# Designing a nanobody against a tetratricopeptide repeat protein

The target was a tetratricopeptide repeat protein from Nocardioidaceae: MSEFEFTAPRAIFMPQRGYEDAYRTAYDLLVRRFPAEALSLIEPALAEDSDHRGLLTLRAWAYMLRAQLGRAEADLRALVERDPSDAWALHGLGRVLERQFRPAEALGYLRLAAVMSDDYDHQAAVYRVEQQLARES

The starting binder was a 118-residue nanobody: QLQLVESGGGLVQAGGSLRLSCTASGSYTVMGWFRQGPGKEREFVASIRSSDGRTYYADSVKGRFTISRDNAKNTLYLQMNSLKSEDTAVYYCAAFNFDRERGLSVHWGKGTRVTVSS

Predicted complex (target, then binder):
Amino acid sequence: MSEFEFTAPRAIFMPQRGYEDAYRTAYDLLVRRFPAEALSLIEPALAEDSDHRGLLTLRAWAYMLRAQLGRAEADLRALVERDPSDAWALHGLGRVLERQFRPAEALGYLRLAAVMSDDYDHQAAVYRVEQQLARES
Amino acid sequence: QLQLVESGGGLVQAGGSLRLSCTASGSYTVMGWFRQGPGKEREFVASIRSSDGRTYYADSVKGRFTISRDNAKNTLYLQMNSLKSEDTAVYYCAAFNFDRERGLSVHWGKGTRVTVSS
């Protein structure tokens, strides 16, 4: 069974001790592909600090691993609105939209991610969606 | 058609300052500055969110650059202080709209060249 692969986001240092422990543990769980367990740590921390960029990134990643695409989309949109240079979030949003069969909406995000990074996978995603849209026209 | 017009670039000595301006004819979710140095990819410099004025900066420019917007003049500014040779680049103004129905639309300016001599 083939899945969309998502590169792990860069780890972000958390200044508060409680959130630092939850963040590190959740990050490790996501690397090991235990997203449900990661969410159990992330959600309470986000309830106390809903603007925390690091935790929101981990929640989006967890939702992506679980194929909860609508929830992933919401978190990724919040991330890219705050930081339009967040190549990971831009690429993730584009990929989530592509997986939801919305390639026209995905293309702008994928292109911006490819401009913000020298990641071959980002360039490949732009090409794939451009070819799909050209065939559909 | 929306247009972004940059100005303020030029030649400056290391340690000096420049102020870039970008005049826009519309409303955007986010506006920002990007730059492209010789042989490099375009990279983020700073942005400002229209809804609450929140700003974001690349690590390489924090403490030295300040983004601001004059809503009355519909003008975006980038105040660049303590300039270094690695700041040499073409600087682009960008405007972003995040639309759930239409997706991301991005408008780029033509760019303004900043050269920092040491």

The site comprised two helical stretches of the target, R77 to R82 and A104 to M116, together with its loop residues D51, D83, P84 and S85. Numbering runs sequentially along each chain and follows no antibody scheme.

Every structure here was computed, and every statement about binding is a prediction from a modelled interface, not a measurement. Each step changed the best binder so far, called the parent, and was compared with it.

## 1. E101→R

In this model, E101→R appeared to leave the binder no better or worse at binding the target. The change reversed a charge, but neither version could be placed reliably on the target, so no contacts explained the result. The starting design remained the parent.

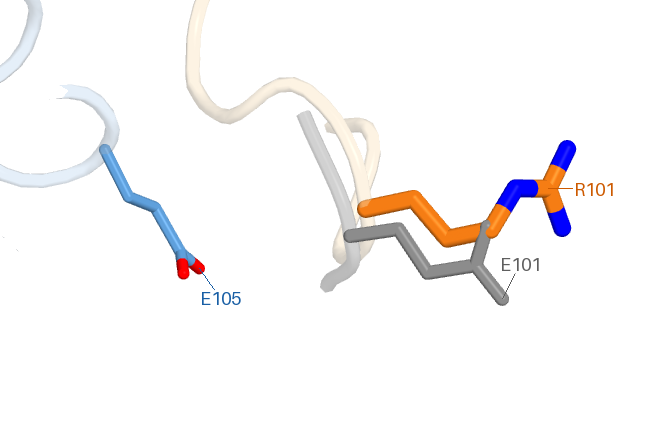
E101→R beside target E105, with the old side chain gray, the new one orange and target residues blue. Dashes in these pictures mark polar contacts in a single prediction; the text counts only contacts that most of the models share.

## 2. E101→P

There was reason to expect that E101→P made binding weaker. Proline removed a negative charge and restricted the backbone, but with neither design settled on the target, the cause was unclear. The change was dropped.

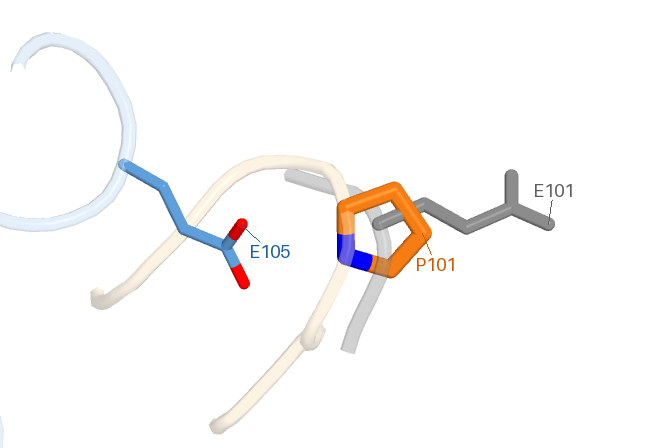
E101→P, shown with target E105.

## 3. R49→F/R100→P

For R49→F/R100→P, the predicted consequence for complex formation was a loss. Two positive side chains gave way to nonpolar ones. Again there was no dependable complex to interpret, and the parent stayed.

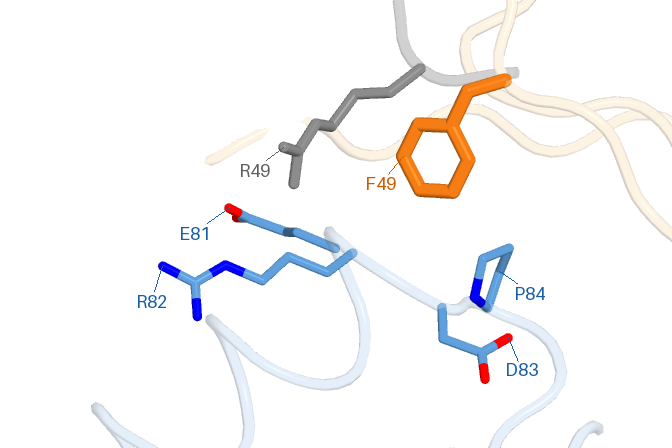
R49→F near target E81, R82, D83 and P84.

## 4. F98→I

F98→I was likely a setback. Isoleucine kept the position hydrophobic but replaced a flat ring with a smaller, branched group. Shape or size may have mattered, though no reliable contacts could confirm this. The binder kept F98.

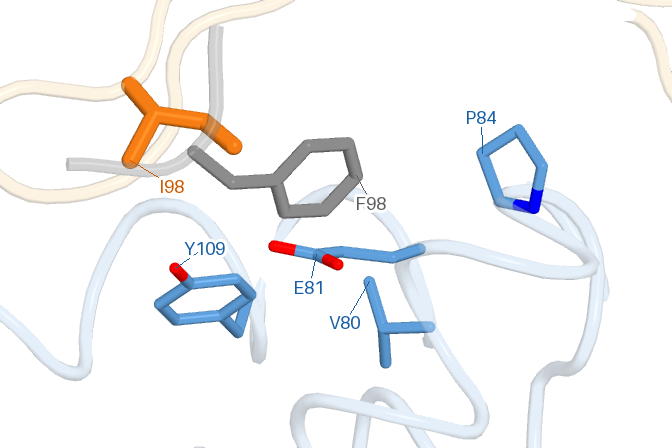
F98→I among target V80, E81, P84 and Y109.

## 5. R49→K/L104→P

In this model, R49→K/L104→P appeared to make the binder far better at binding. A well-defined complex emerged, in which binder K49 formed a salt bridge with target E81, and binder P104 rested against target G108, Y109 and L112.

Lysine complemented the acidic glutamate. Glycine, lacking a side chain, leaves a shallow spot on a helix, which plausibly suited proline's compact ring. Because the changes arrived together, neither could take sole credit. This design became the parent.

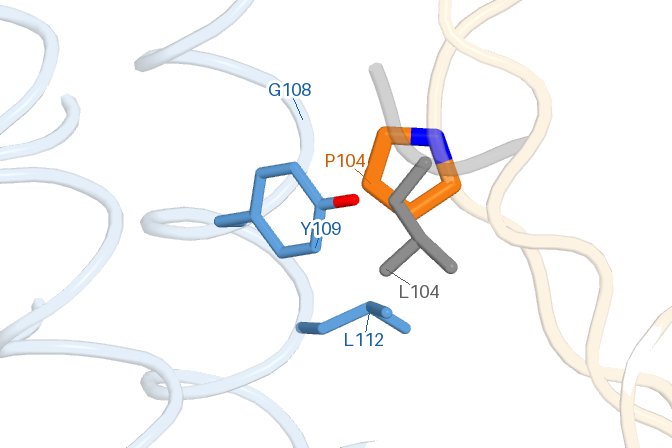
L104→P with target G108, Y109 and L112.

## 6. R100→T/P104→S

R100→T/P104→S was expected to make binding much weaker. In the parent, binder R100 had formed a salt bridge with target E105, despite lying near the target's positive R77 and R102. Threonine removed that charge, while serine removed the ring that had lain against target G108, Y109 and L112. Either loss could have contributed. The variant had no reliable placement and was discarded.

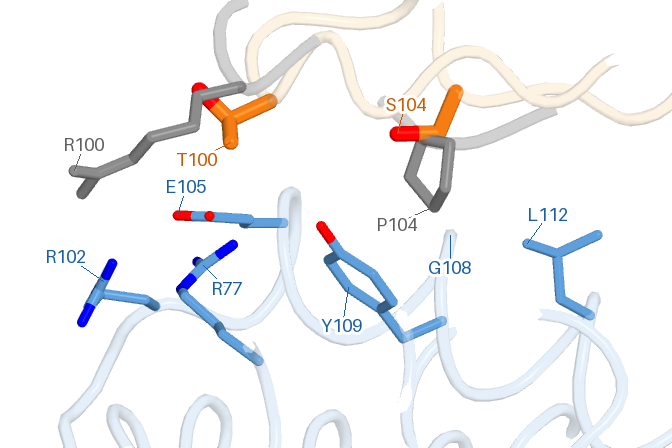
R100→T/P104→S laid onto the parent's pose, with target R77, R102, E105, G108, Y109 and L112.

## 7. V30→Y

The computed effect of V30→Y on complex formation was a large loss. Binder V30 had fitted against target E81 and P84, whereas the variant found no clear position. The much larger tyrosine probably crowded this spot. Valine stayed.

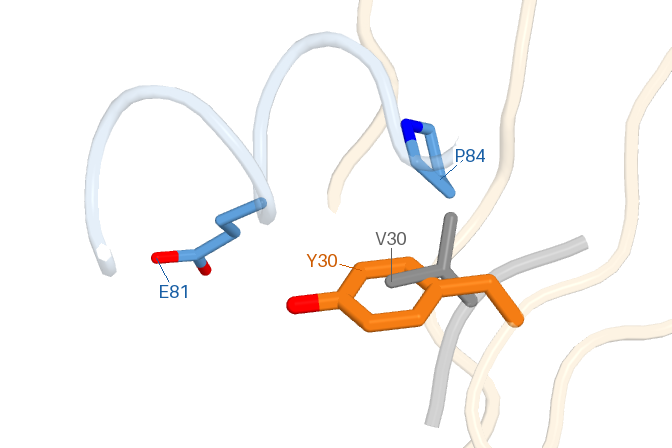
V30→Y beside target E81 and P84.

## 8. V106→Y

V106→Y was likely an improvement. Valine had touched target L112, and tyrosine kept that contact while reaching target V115. Here a larger side chain seemed useful because it covered more of a hydrophobic helix face. Elsewhere, binder T29 replaced binder V30 in contacting target E81. The new parent carried K49, P104 and Y106.

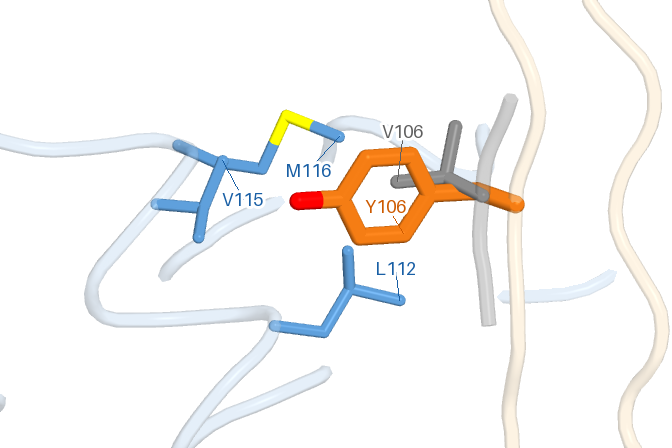
V106→Y with target L112, V115 and M116.

## 9. P104→S

In the model, P104→S left the binder far worse at binding. Proline had sat against target G108 and Y109, and with serine the complex became ill-defined. This isolated one change from step 6 and showed that it was damaging even with binder R100 intact. Serine presumably offered less nonpolar surface and a looser backbone. Proline was retained.

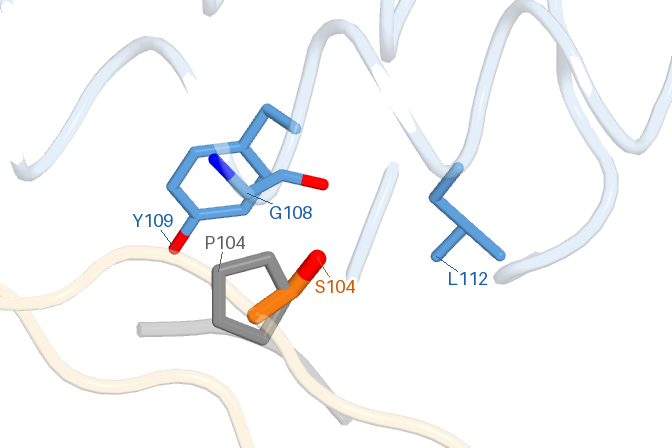
P104→S near target G108, Y109 and L112.

## 10. S47→W/F98→H

There was reason to expect much weaker binding from S47→W/F98→H. Binder S47 had hydrogen-bonded to the backbone of target R82, and binder F98 had nestled among target V80, E81, P84 and Y109. Tryptophan may have been too bulky for that close approach, and histidine too polar for the largely hydrophobic patch. Their effects could not be separated. The variant lacked a dependable placement and was rejected.

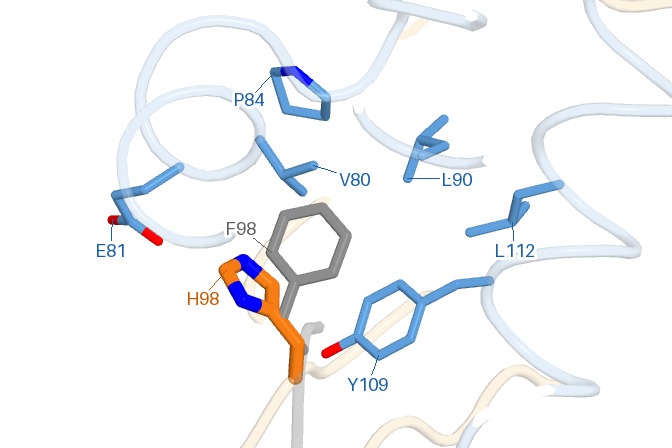
F98→H among target V80, E81, P84, L90, Y109 and L112.

## 11. M31→I/Y106→G

M31→I/Y106→G brought a large predicted loss in complex formation. Binder M31 had made no consistent target contact, while binder Y106 had covered target L112 and V115. Glycine removed that ring and added flexibility, a plausible reason why the complex lost definition, although isoleucine might also have disturbed the binder internally. Neither change was kept.

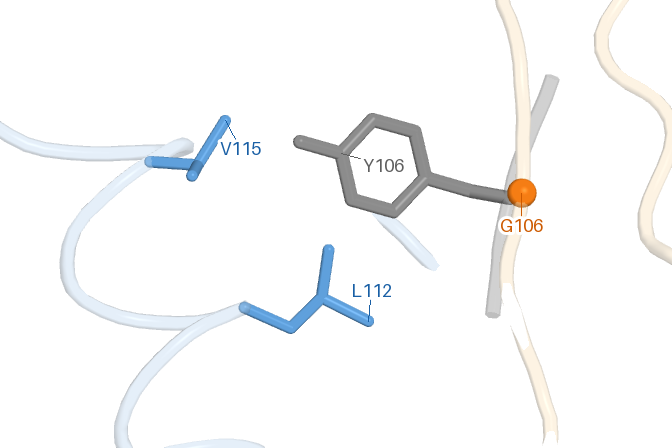
Y106→G laid onto the parent's pose, beside target L112 and V115.

## 12. R100→P/Y106→F

R100→P/Y106→F was likely a major setback. In this parent, binder R100 had formed a salt bridge with target E73 and leaned on target R77, close to the positive charges of that residue and target R102. Proline removed the charge and constrained the loop. Phenylalanine removed only a hydroxyl from the ring that had met target L112 and V115. Proline therefore seemed the likelier cause, though it was not tested alone here. The variant could not be placed with confidence, and the parent stood.

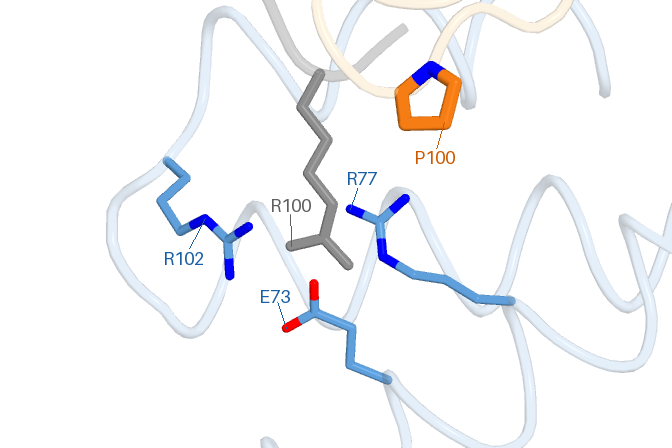
R100→P with target E73, R77 and R102.

## 13. F96→Y/F98→H

As modelled, F96→Y/F98→H left the binder far worse at binding. Binder F96 had contacted target P84 and M116, and binder F98 had contacted target V80, E81, P84 and Y109. Both replacements kept a ring but added polar atoms, which are costly to bury without partners. No clear complex remained, and the pair was dropped. F98→H was shared with step 10, which cast suspicion on it without isolating it.

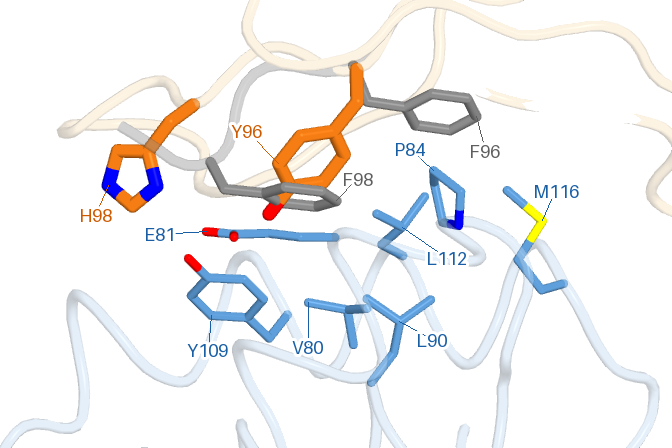
F96→Y/F98→H laid onto the parent's pose, with target residues including V80, P84, Y109 and M116.

## 14. V30→Y/P104→W

V30→Y/P104→W was expected to weaken binding greatly. Large rings replaced binder V30, which had touched target P84, and binder P104, which had touched target G108 and Y109. The variant had no settled position, perhaps through crowding. Since V30→Y alone had been very damaging in step 7, this said little about tryptophan. The parent was unchanged.

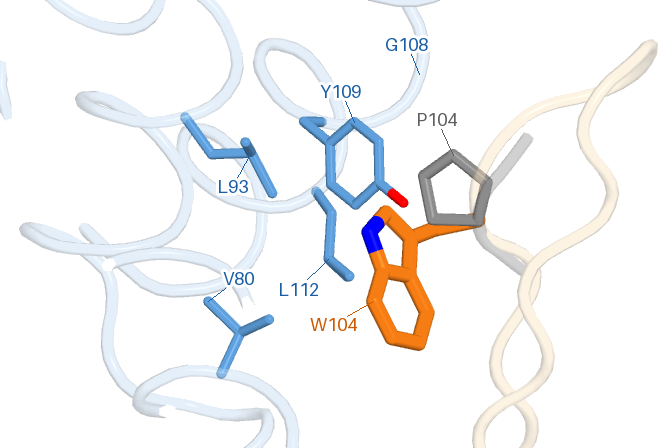
P104→W laid onto the parent's pose, with target V80, L93, G108, Y109 and L112.

## 15. E101→P/R102→E

For E101→P/R102→E, the predicted consequence for complex formation was a gain. Neither old residue had contacted the target consistently. Binder P101 now only grazed target E105, and binder E102 only brushed target A104 and E105, so direct contacts explained little.

Elsewhere, binder F98 gained a backbone hydrogen bond to target Y109, and binder V30 took back the contact with target E81 from binder T29. Binder R100 no longer held its charge close to target R77, while binder Y106 lost contact with target V115. These shifts suggested a favorable reshaping of the loop. E101→P alone had hurt in step 2, so any benefit from it presumably depended on R102→E or on the changes already adopted. Both changes were kept.

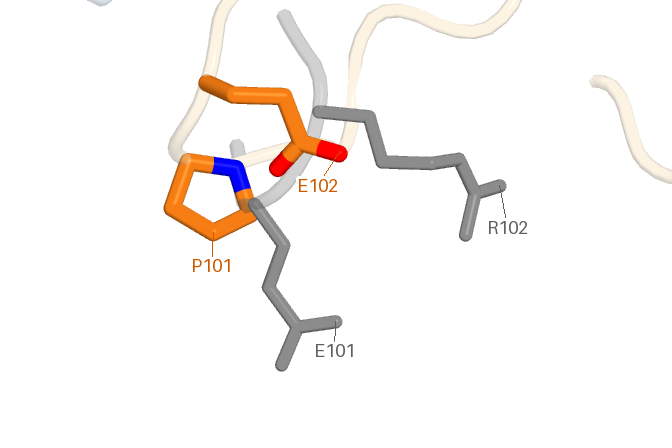
E101→P/R102→E, with no target residue near enough to be drawn.

## What the target wants from a binder

The best design carried R49→K/E101→P/R102→E/L104→P/V106→Y and was predicted to bind far better than the start: QLQLVESGGGLVQAGGSLRLSCTASGSYTVMGWFRQGPGKEREFVASIKSSDGRTYYADSVKGRFTISRDNAKNTLYLQMNSLKSEDTAVYYCAAFNFDRPEGPSYHWGKGTRVTVSS

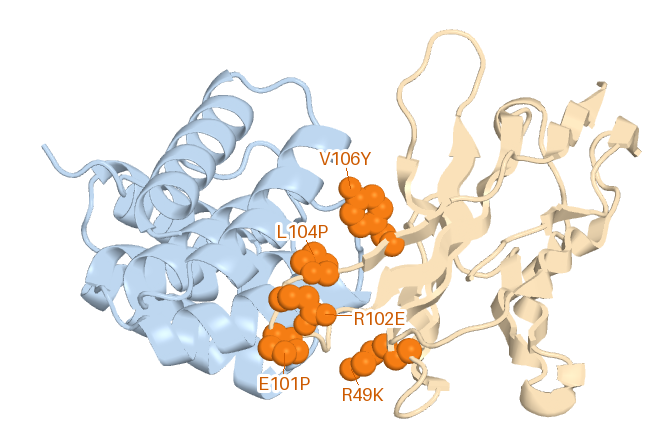
The whole final complex, with the target pale blue, the binder pale orange and side chains that differ from the start as orange spheres.

The predictions favored a hydrophobic center, with binder F96 and F98 around target P84 and reaching target M116 and Y109, respectively. They favored compact residues nearby: binder V30 against target E81 and P84, and binder P104 against target G108 and Y109. Larger rings suited the adjoining helix face, where binder Y106 met target L112 and binder W108 met target M116.

Polar contacts complemented this packing. Binder K49 and R54 supplied positive charges for target E81 and D51, and the binder's small S47 hydrogen-bonded to the backbone of target R82. Binder F34, F44 and Y56 lined target residues R82 to S85, although these three, like R54 and W108, were never varied.

The clearest things to avoid in the binder were a bulky tyrosine at 30, serine at 104 and isoleucine at 98. Paired changes also argued, less directly, against more polar rings at 96 and 98, bulk at 47, glycine at 106 and losing arginine at 100. Finally, the predictions favored binder P101 and E102 together, suggesting that loop residues can matter even when they scarcely meet the target.